Designing a helical minibinder against bacterial ribosomal protein bL9

Target, the bacterial large ribosomal subunit protein bL9: MQVILRDDVPNLGKIGDVVRVKPGYARNFLLPRGLAVEASGKNLRMLEHQKRIIGVKAEHEQKAADALAGKLEGLALTVKANAGEGGRLFGSVTNLDVERLLAEKGFHVDRRRIGLDEPLKQLGTFPIVVQVGRAARATVQLTVEPA

Starting binder: SEEDEDDELTEEEEALFKKGFAKLKAAQEKVEEIFDDMTGMDPKVKEEMLYRTLLAMFLGFLAGFNEMKRARRQ

A model of the two together, with the target as the first chain:
């Protein structure tokens, strides 16, 4: 009897695997516990289609993210800020400022994906990690200069 | 014991499947949005967790639909 696993089952398989098992094992353990569904021809075709859609979508998104991360890697951003002696800013530079700078360069990155947890309060050059899509990262170089 | 025909749905069953599948897709989109907002996790682990979650949701939908189909035909 063939079944599709709904979860990982030790010594049997992983979620989404099609496995052949003794009918008693399926009827008395796997099916009643919701660990599997029957592997009908239609269920198998729908499973294969869904695996392909999920996998192709993930691969396409990963490729797009990697390409964008490549364009952002090492990108130089410059912001001018008012500073006193010793290079301390009178205000601060935030992830919103970095979002704006990226947008001016044609990159639309949500501020929540910009790795600037605390506002910058000093002049200098800072590496800022930016998350790109689900599974890519890039480091941009932010220089805070005197106004 | 009776043998179910694997490949044939009635018109009523097809309509129920389409309606349920649309709800599944909407729920999967919301899960994708939740994963998009997660930060600090290893990207490879996050991608695998998302894949497994979306697949689990689909298989749960299939299990529920098949049980409903079996109950209605008996």
């Amino acid at each position: 009897m063939q079944v599709i696993l709904r979860d990982d089952v030790p010594n049997l398989g992983k979620i989404g695997d099609v496995v052949r098992v003794k009918p008693g094992y399926a009827r008395n353990f796997l099916l009643p516990r919701g660990l599997a569904v029957e592997a009908s021809g239609k269920n198998l075709r729908m499973l294969e289609h869904q695996k392909r859609i999920i996998g192709v979508k993930a691969e396409h998104e990963q490729k797009a993210a990697d390409a964008l991360a490549g364009k952002l890697e090492g990108l130089a951003l410059t912001v001018k800020a008012n500073a006193g002696e010793g290079g301390r800013l009178f205000g601060s530079v935030t992830n919103l400022d970095v979002e704006r700078l990226l947008a001016e360069k044609g990159f639309h990155v949500d501020r929540r994906r910009i790795g600037l947890d605390e506002p910058l309060k000093q002049l200098g050059t800072f590496p800022i990690v930016v998350q790109v899509g689900r599974a890519a990262r890039a480091t941009v170089q932010l220089t805070v200069e005197p106004a | 014991s009776e043998e179910d025909e694997d490949d044939e749905l009635t018109e009523e069953e097809e309509a129920l499947f389409k309606k349920g599948f649309a709800k599944l897709k909407a729920a999967q989109e919301k899960v994708e949005e939740i994963f998009d907002d997660m930060t600090g996790m290893d990207p490879k682990v996050k991608e695998e967790m998302l894949y497994r979650t979306l697949l689990a949701m689909f298989l749960g939908f299939l299990a529920g639909f098949n049980e409903m189909k079996r109950a209605r035909r008996q």

The site runs along a target helix bearing Asn43, Met46, Leu47, Gln50, Ile54 and Lys57. Beside it lie the target's Ile4, Arg6, Asp8 and Ile15, and a basic patch of Arg112, Arg113 and Arg134. The 74-residue binder covers this surface with two helices, the second supplying most of the hydrophobic contact. All structures and effects described here come from computational prediction and interface scoring, not from measurement. Each variant mutates the parent sequence, the best binder up to that point, and is compared with it.

1. Leucine 62 to tryptophan is predicted to be damaging. Both side chains, on the second helix, rest against target Asn43 and Met46, and binder Glu32 even gains a salt bridge to target Arg134. The contacts don't explain the loss, though the indole may be too bulky here.

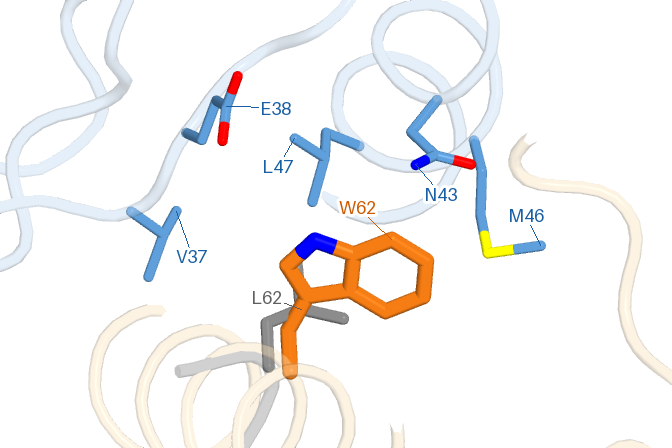
Leucine 62 to tryptophan near target Asn43, Met46 and Leu47, with the old side chain gray, the new one orange and target residues blue. These views use one predicted model apiece and draw its polar contacts as dashes; the discussion ignores those that don't recur across predictions.

2. Phenylalanine 21 to tryptophan, glutamate 32 to alanine and arginine 52 to glycine are together computed to be unfavorable. The binder can no longer be placed reliably. In the parent, Phe21 lies against target Gln50, while Glu32 and Arg52 pair with target Lys57 and Asp8. Removing both charged partners is a plausible cause.

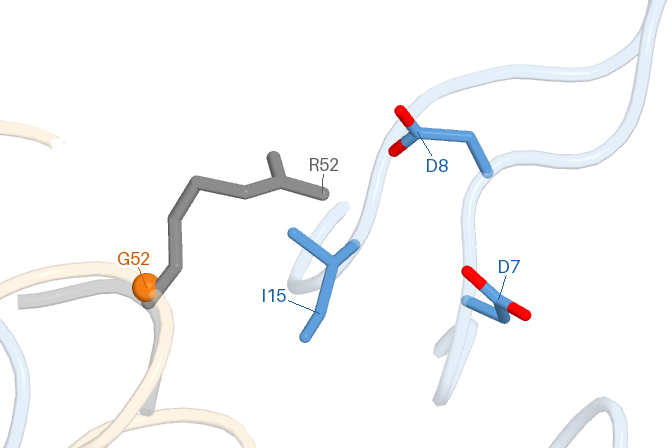
Arginine 52 to glycine beside target Asp7, Asp8 and Ile15.

3. A variant with leucine 9 to phenylalanine, aspartate 37 to glutamate, arginine 52 to phenylalanine and leucine 62 to isoleucine is predicted to be severely damaging. No dependable binding geometry emerges. Phenylalanine cannot form the salt bridge to target Asp8, but the side chains facing target Lys42, Arg112 and Met46 also change, so the cause is unresolved.

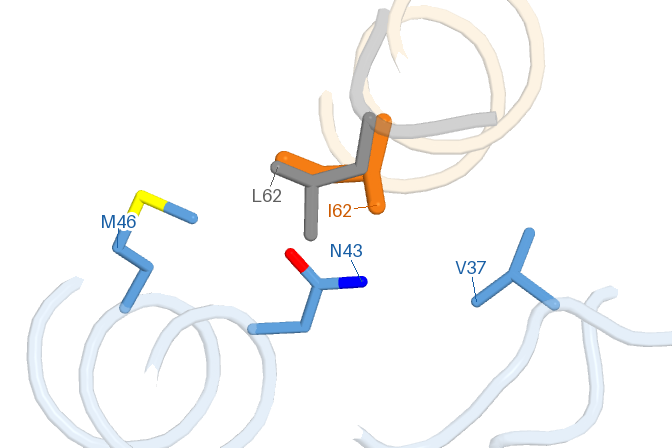
Leucine 62 to isoleucine beside target Val37, Asn43 and Met46.

4. Combining aspartate 7 to glutamine, phenylalanine 58 to tryptophan and glycine 60 to glutamine is computed to be unfavorable. The parent's Phe58 sits among target Met46, Leu47 and Gln50, and Gly60 grazes target Arg6. Enlarging both could crowd the second helix, but the variant's placement is too uncertain to tell.

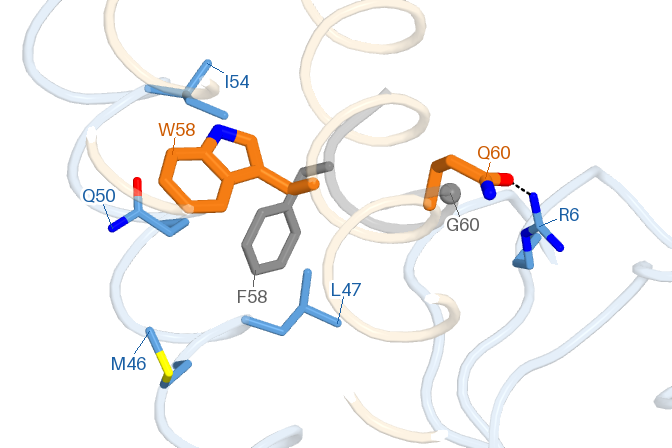
Phenylalanine 58 to tryptophan and glycine 60 to glutamine near target Arg6, Met46, Leu47 and Gln50.

5. Aspartate 7 to isoleucine, glutamate 32 to phenylalanine and leucine 59 to arginine are predicted to be damaging as a set. The binder docks differently. Phe32 trades the salt bridge for contact with target Val56, Lys57 and His60. Position 59 leaves target Ile4, Arg6 and Ile15 for Met46, perhaps because a cation suits neither isoleucines nor another arginine.

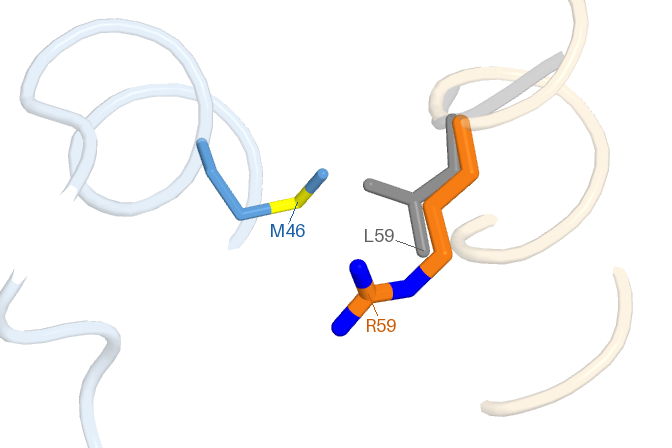
Leucine 59 to arginine near target Met46, with the old binder overlaid on the new pose.

6. With phenylalanine 17 to tyrosine, proline 43 to alanine and leucine 62 to phenylalanine, the computed result is unfavorable. Binder residue 17 moves from target Met46 to Lys42, and residue 43 stays against target Ala135. Phe62 adds target Leu47 to its neighbors, so extra contact does not guarantee a better design.

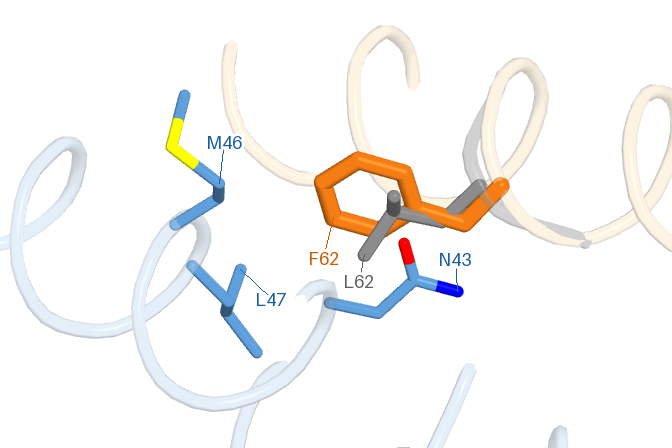
Leucine 62 to phenylalanine beside target Asn43, Met46 and Leu47.

7. Glutamate 11 to proline is predicted to be tolerated, with little change. Neither residue makes lasting contact with the target, and proline is often accommodated near the start of a helix, as here. The parent keeps glutamate.

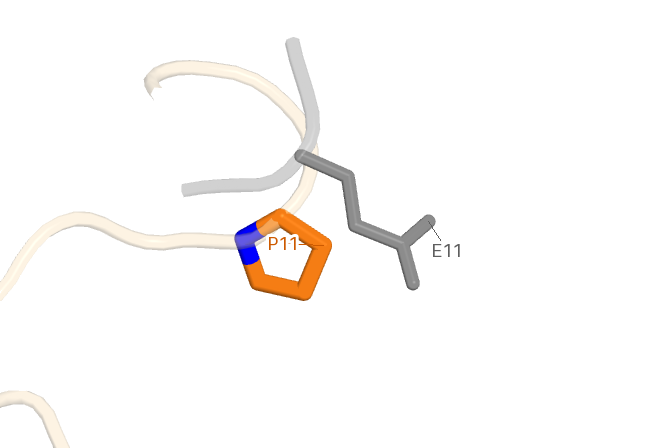
Glutamate 11 to proline, with no target residue close enough to draw.

8. Aspartate 4 to glutamate, threonine 39 to proline, leucine 54 to threonine and asparagine 66 to aspartate are jointly predicted to be advantageous. Asp66 forms a hydrogen bond with target Asn43, which the asparagine only brushed; a carboxylate is a good acceptor for that amide. Thr54 loosens contact with target Ile54, while the two loop positions touch little or nothing. The hydrogen bond is a likely contributor, though not isolated. All four mutations enter the parent sequence.

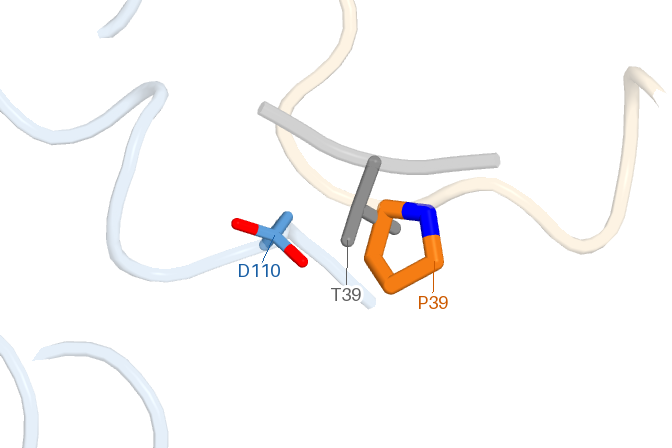
Threonine 39 to proline near target Asp110, with the old binder overlaid on the new pose.

9. On its own, arginine 52 to tyrosine is computed to be strongly unfavorable. The ring still meets target Ile15, but the salt bridge to target Asp8 disappears. Binder Leu55 and Leu59 also lose target Ile15 and Ile4, respectively, suggesting that the charge pair holds this hydrophobic stretch in place.

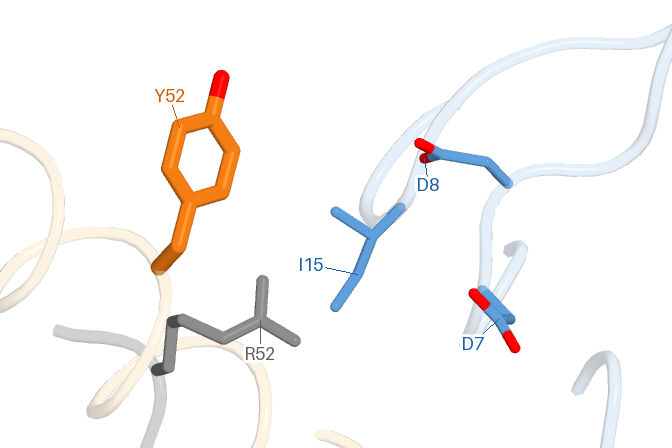
Arginine 52 to tyrosine beside target Asp7, Asp8 and Ile15.

10. Proline 43 to threonine, lysine 44 to tyrosine, leucine 62 to tyrosine and aspartate 66 to asparagine together are predicted to be very damaging. The model finds no trustworthy arrangement. In the parent, Pro43 and Lys44 only skim target Arg134, so suspicion falls more on positions 62 and 66, which both engage target Asn43.

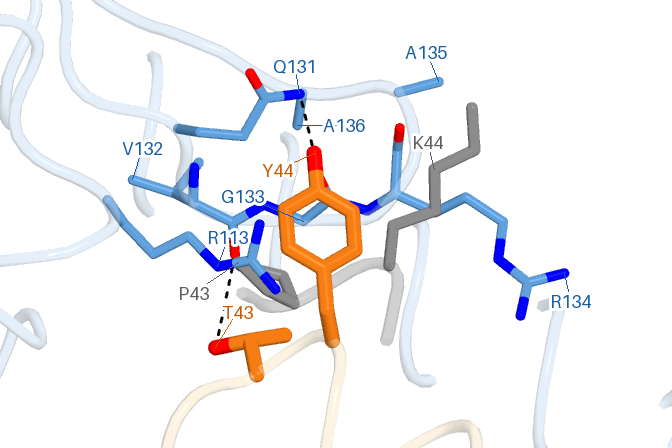
Lysine 44 to tyrosine and proline 43 to threonine near target Arg113, Gln131 and Arg134.

11. Proline 39 to alanine is computed to be neutral. This loop position swaps a glancing contact with target Arg112 for one with Gln131, so proline itself seems to add little. It stays in the parent.

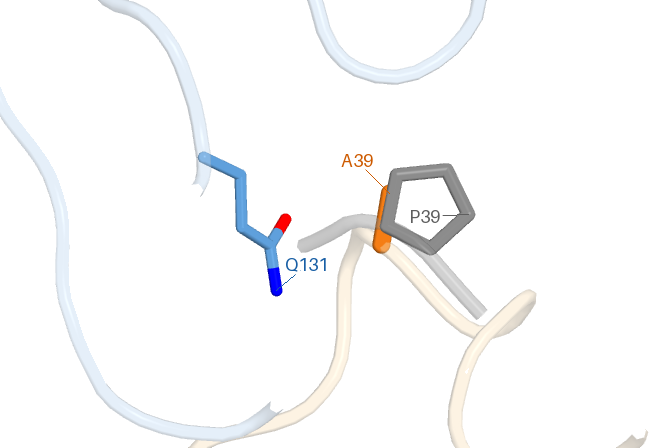
Proline 39 to alanine near target Gln131, with the old binder overlaid on the new pose.

12. Leucine 24 to tyrosine is predicted to be advantageous. The leucine, on the first helix, has no steady partner, whereas the longer tyrosine lies against target Gln50 and hydrogen bonds to it. Binder Thr54 also settles against target Ile54. A ring with a hydroxyl suits a glutamine, offering both surface and a polar partner. Tyr24 is carried forward.

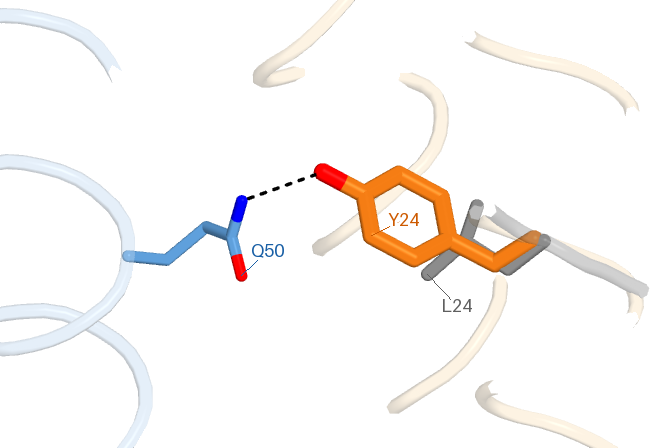
Leucine 24 to tyrosine beside target Gln50, with the old binder overlaid on the new pose.

13. Tyrosine 24 to leucine, aspartate 37 to glutamate and aspartate 66 to asparagine, taken together, are computed to be highly unfavorable. The hydrogen bonds to target Gln50 and Asn43 vanish, as does the salt bridge to target Arg112. Undoing Tyr24 probably accounts for part of the drop; the other shares cannot be separated.

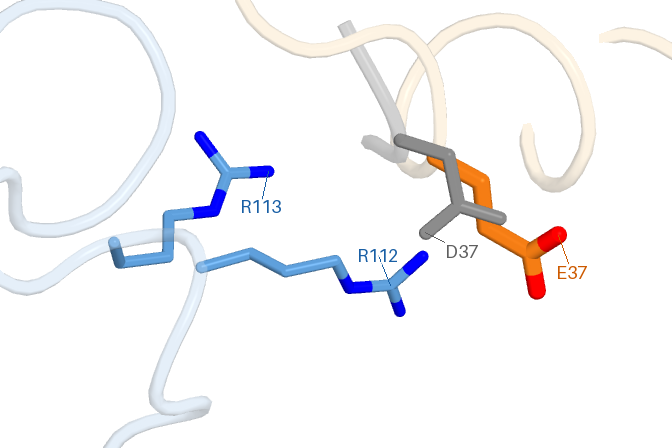
Aspartate 37 to glutamate beside target Arg112 and Arg113.

14. Changing aspartate 36 to leucine, methionine 41 to isoleucine and proline 43 to asparagine is predicted to be damaging. Leu36 keeps the backbone hydrogen bond to target Arg113 but cannot pair with the charge of Arg134, and binder Asp37 loses target Arg112. A new hydrogen bond from binder Asn43 to the backbone of target Arg134 apparently does not compensate.

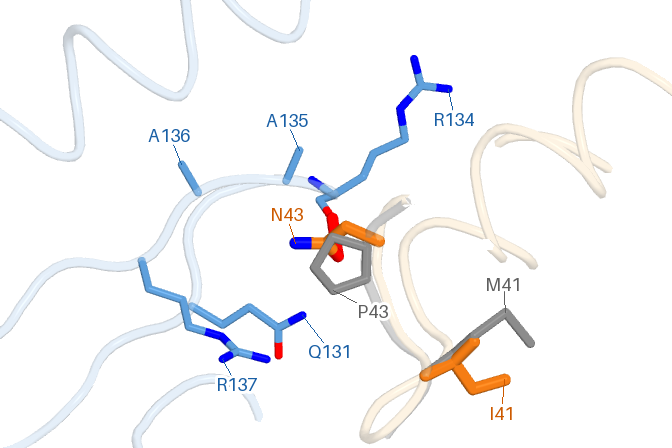
Proline 43 to asparagine and methionine 41 to isoleucine near target Gln131, Arg134, Ala135 and Arg137.

15. For leucine 62 to lysine alone, the computed effect is strongly unfavorable. The leucine nestles against target Asn43; with lysine, the complex has no reliable geometry. Together with the tryptophan result, this suggests the spot wants a nonpolar side chain of moderate size.

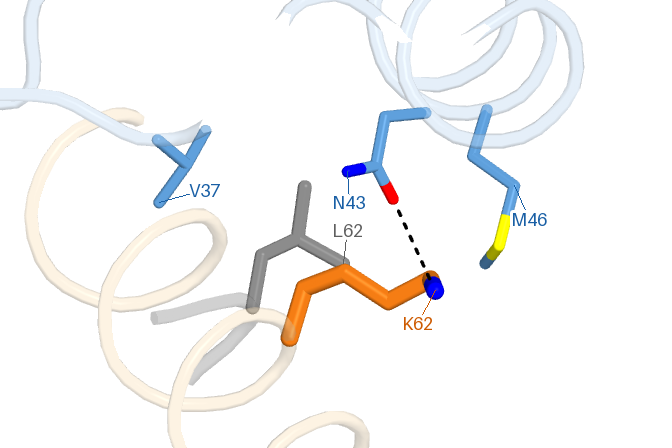
Leucine 62 to lysine beside target Val37, Asn43 and Met46.

16. Methionine 38 to leucine is predicted to be tolerated, without benefit, and is not kept. The loop gives up a faint contact with target Gln131. Binder Asp37 loses its salt bridge to target Arg112 while binder Asp6 gains a hydrogen bond to the backbone of target Gly41, possibly an even trade.

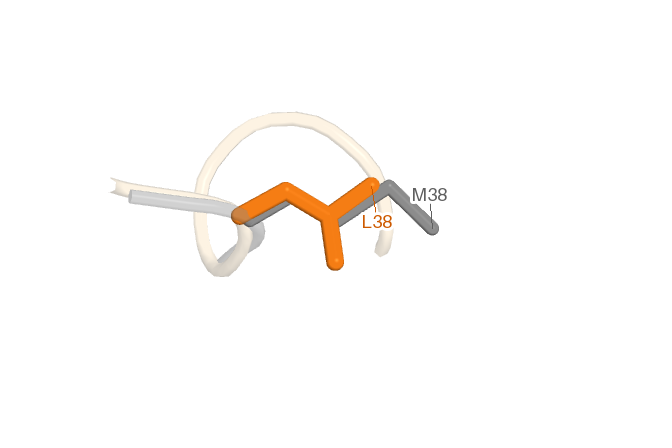
Methionine 38 to leucine, with the old binder overlaid on the new pose and no target residue close enough to draw.

17. Leucine 16 to isoleucine, leucine 50 to tyrosine and phenylalanine 58 to leucine are computed to be favorable in combination. The binder shifts. Position 50 leaves target Arg134 to lay its ring against Ile54 and Lys57, the smaller Leu58 keeps target Met46 and Gln50 but not Leu47, and Ile16 stays clear of the target. Binder Asp36 and Asp37 release the arginine patch, and Asp36 pairs with target Lys57 despite the like charge of nearby target Glu61. A closer fit along the target helix may explain the gain, though no single mutation can be credited. All three join the parent sequence.

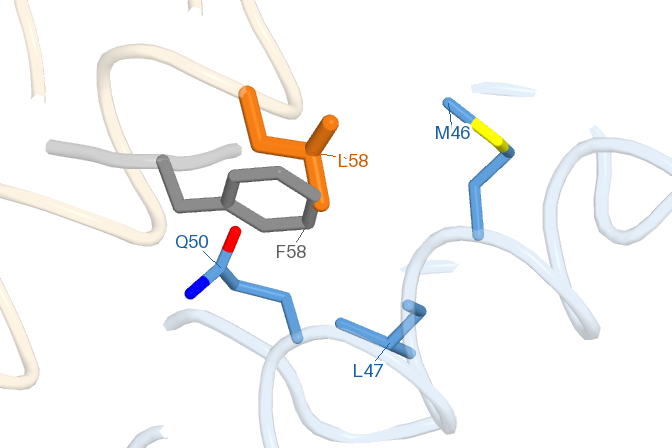
Phenylalanine 58 to leucine beside target Met46, Leu47 and Gln50.

18. The set of glutamate 3 to lysine, tyrosine 24 to aspartate and leucine 59 to glutamine is predicted to be severely damaging. The binder's position becomes uncertain. Likely causes are removing the tyrosine that bonds to target Gln50 and putting a polar group where leucine meets target Ile4 and Arg6.

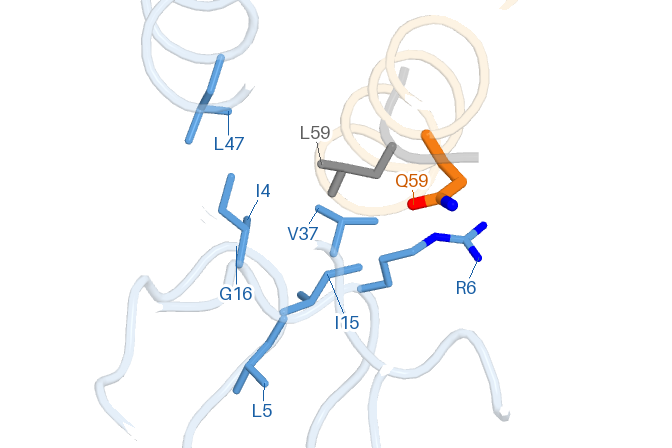
Leucine 59 to glutamine near target Ile4, Arg6 and Ile15.

19. Glutamate 3 to serine is computed to make little difference and is not adopted. The binder's tail loses only light contact with target Ala39, Ser40 and Gly41, while binder Leu55 picks up target Lys51. The glutamate appears dispensable.

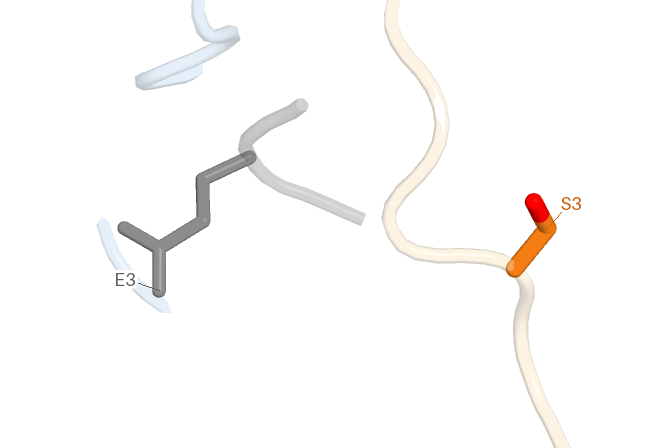
Glutamate 3 to serine, with the old binder overlaid on the new pose and no target residue close enough to draw.

The best design is variant 17, which includes the mutations of variants 8 and 12. It is predicted to be far better than the start, with a confidently modelled interface.

Final binder: SEEEEDDELTEEEEAIFKKGFAKYKAAQEKVEEIFDDMPGMDPKVKEEMYYRTTLAMLLGFLAGFDEMKRARRQ

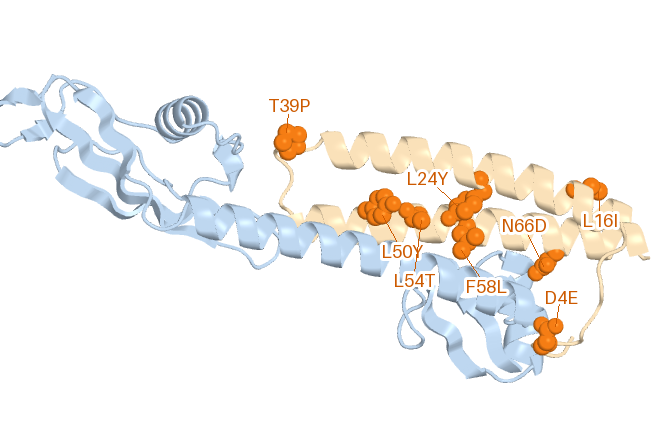
The final complex, with the target pale blue, the binder pale orange and side chains that differ from the start as orange spheres.

The predictions favor a largely nonpolar face along the target helix: binder Phe17, Phe21, Leu58 and Leu62 around target Met46, and Tyr50, Tyr51 and Thr54 around target Ile54. Binder Leu55 and Leu59 extend this face to target Ile15 and Ile4.

They also favor matched polar partners. Single mutations support arginine at binder position 52, opposite target Asp8, and tyrosine at 24, opposite target Gln50. Binder Asp66 facing target Asn43, and Glu32 and Asp36 facing target Lys57, fit the pattern but are tested only in combinations. Binder Glu47 pairs with target Arg134 in the final model, which does without the original salt bridge to target Arg112.

The changes to avoid are loss of the positive charge at binder position 52, lysine or tryptophan at 62 and, less certainly, other aromatics at 62 or polar side chains at 59. The substitutions tried alone at binder positions 3, 11, 38 and 39 have little predicted effect.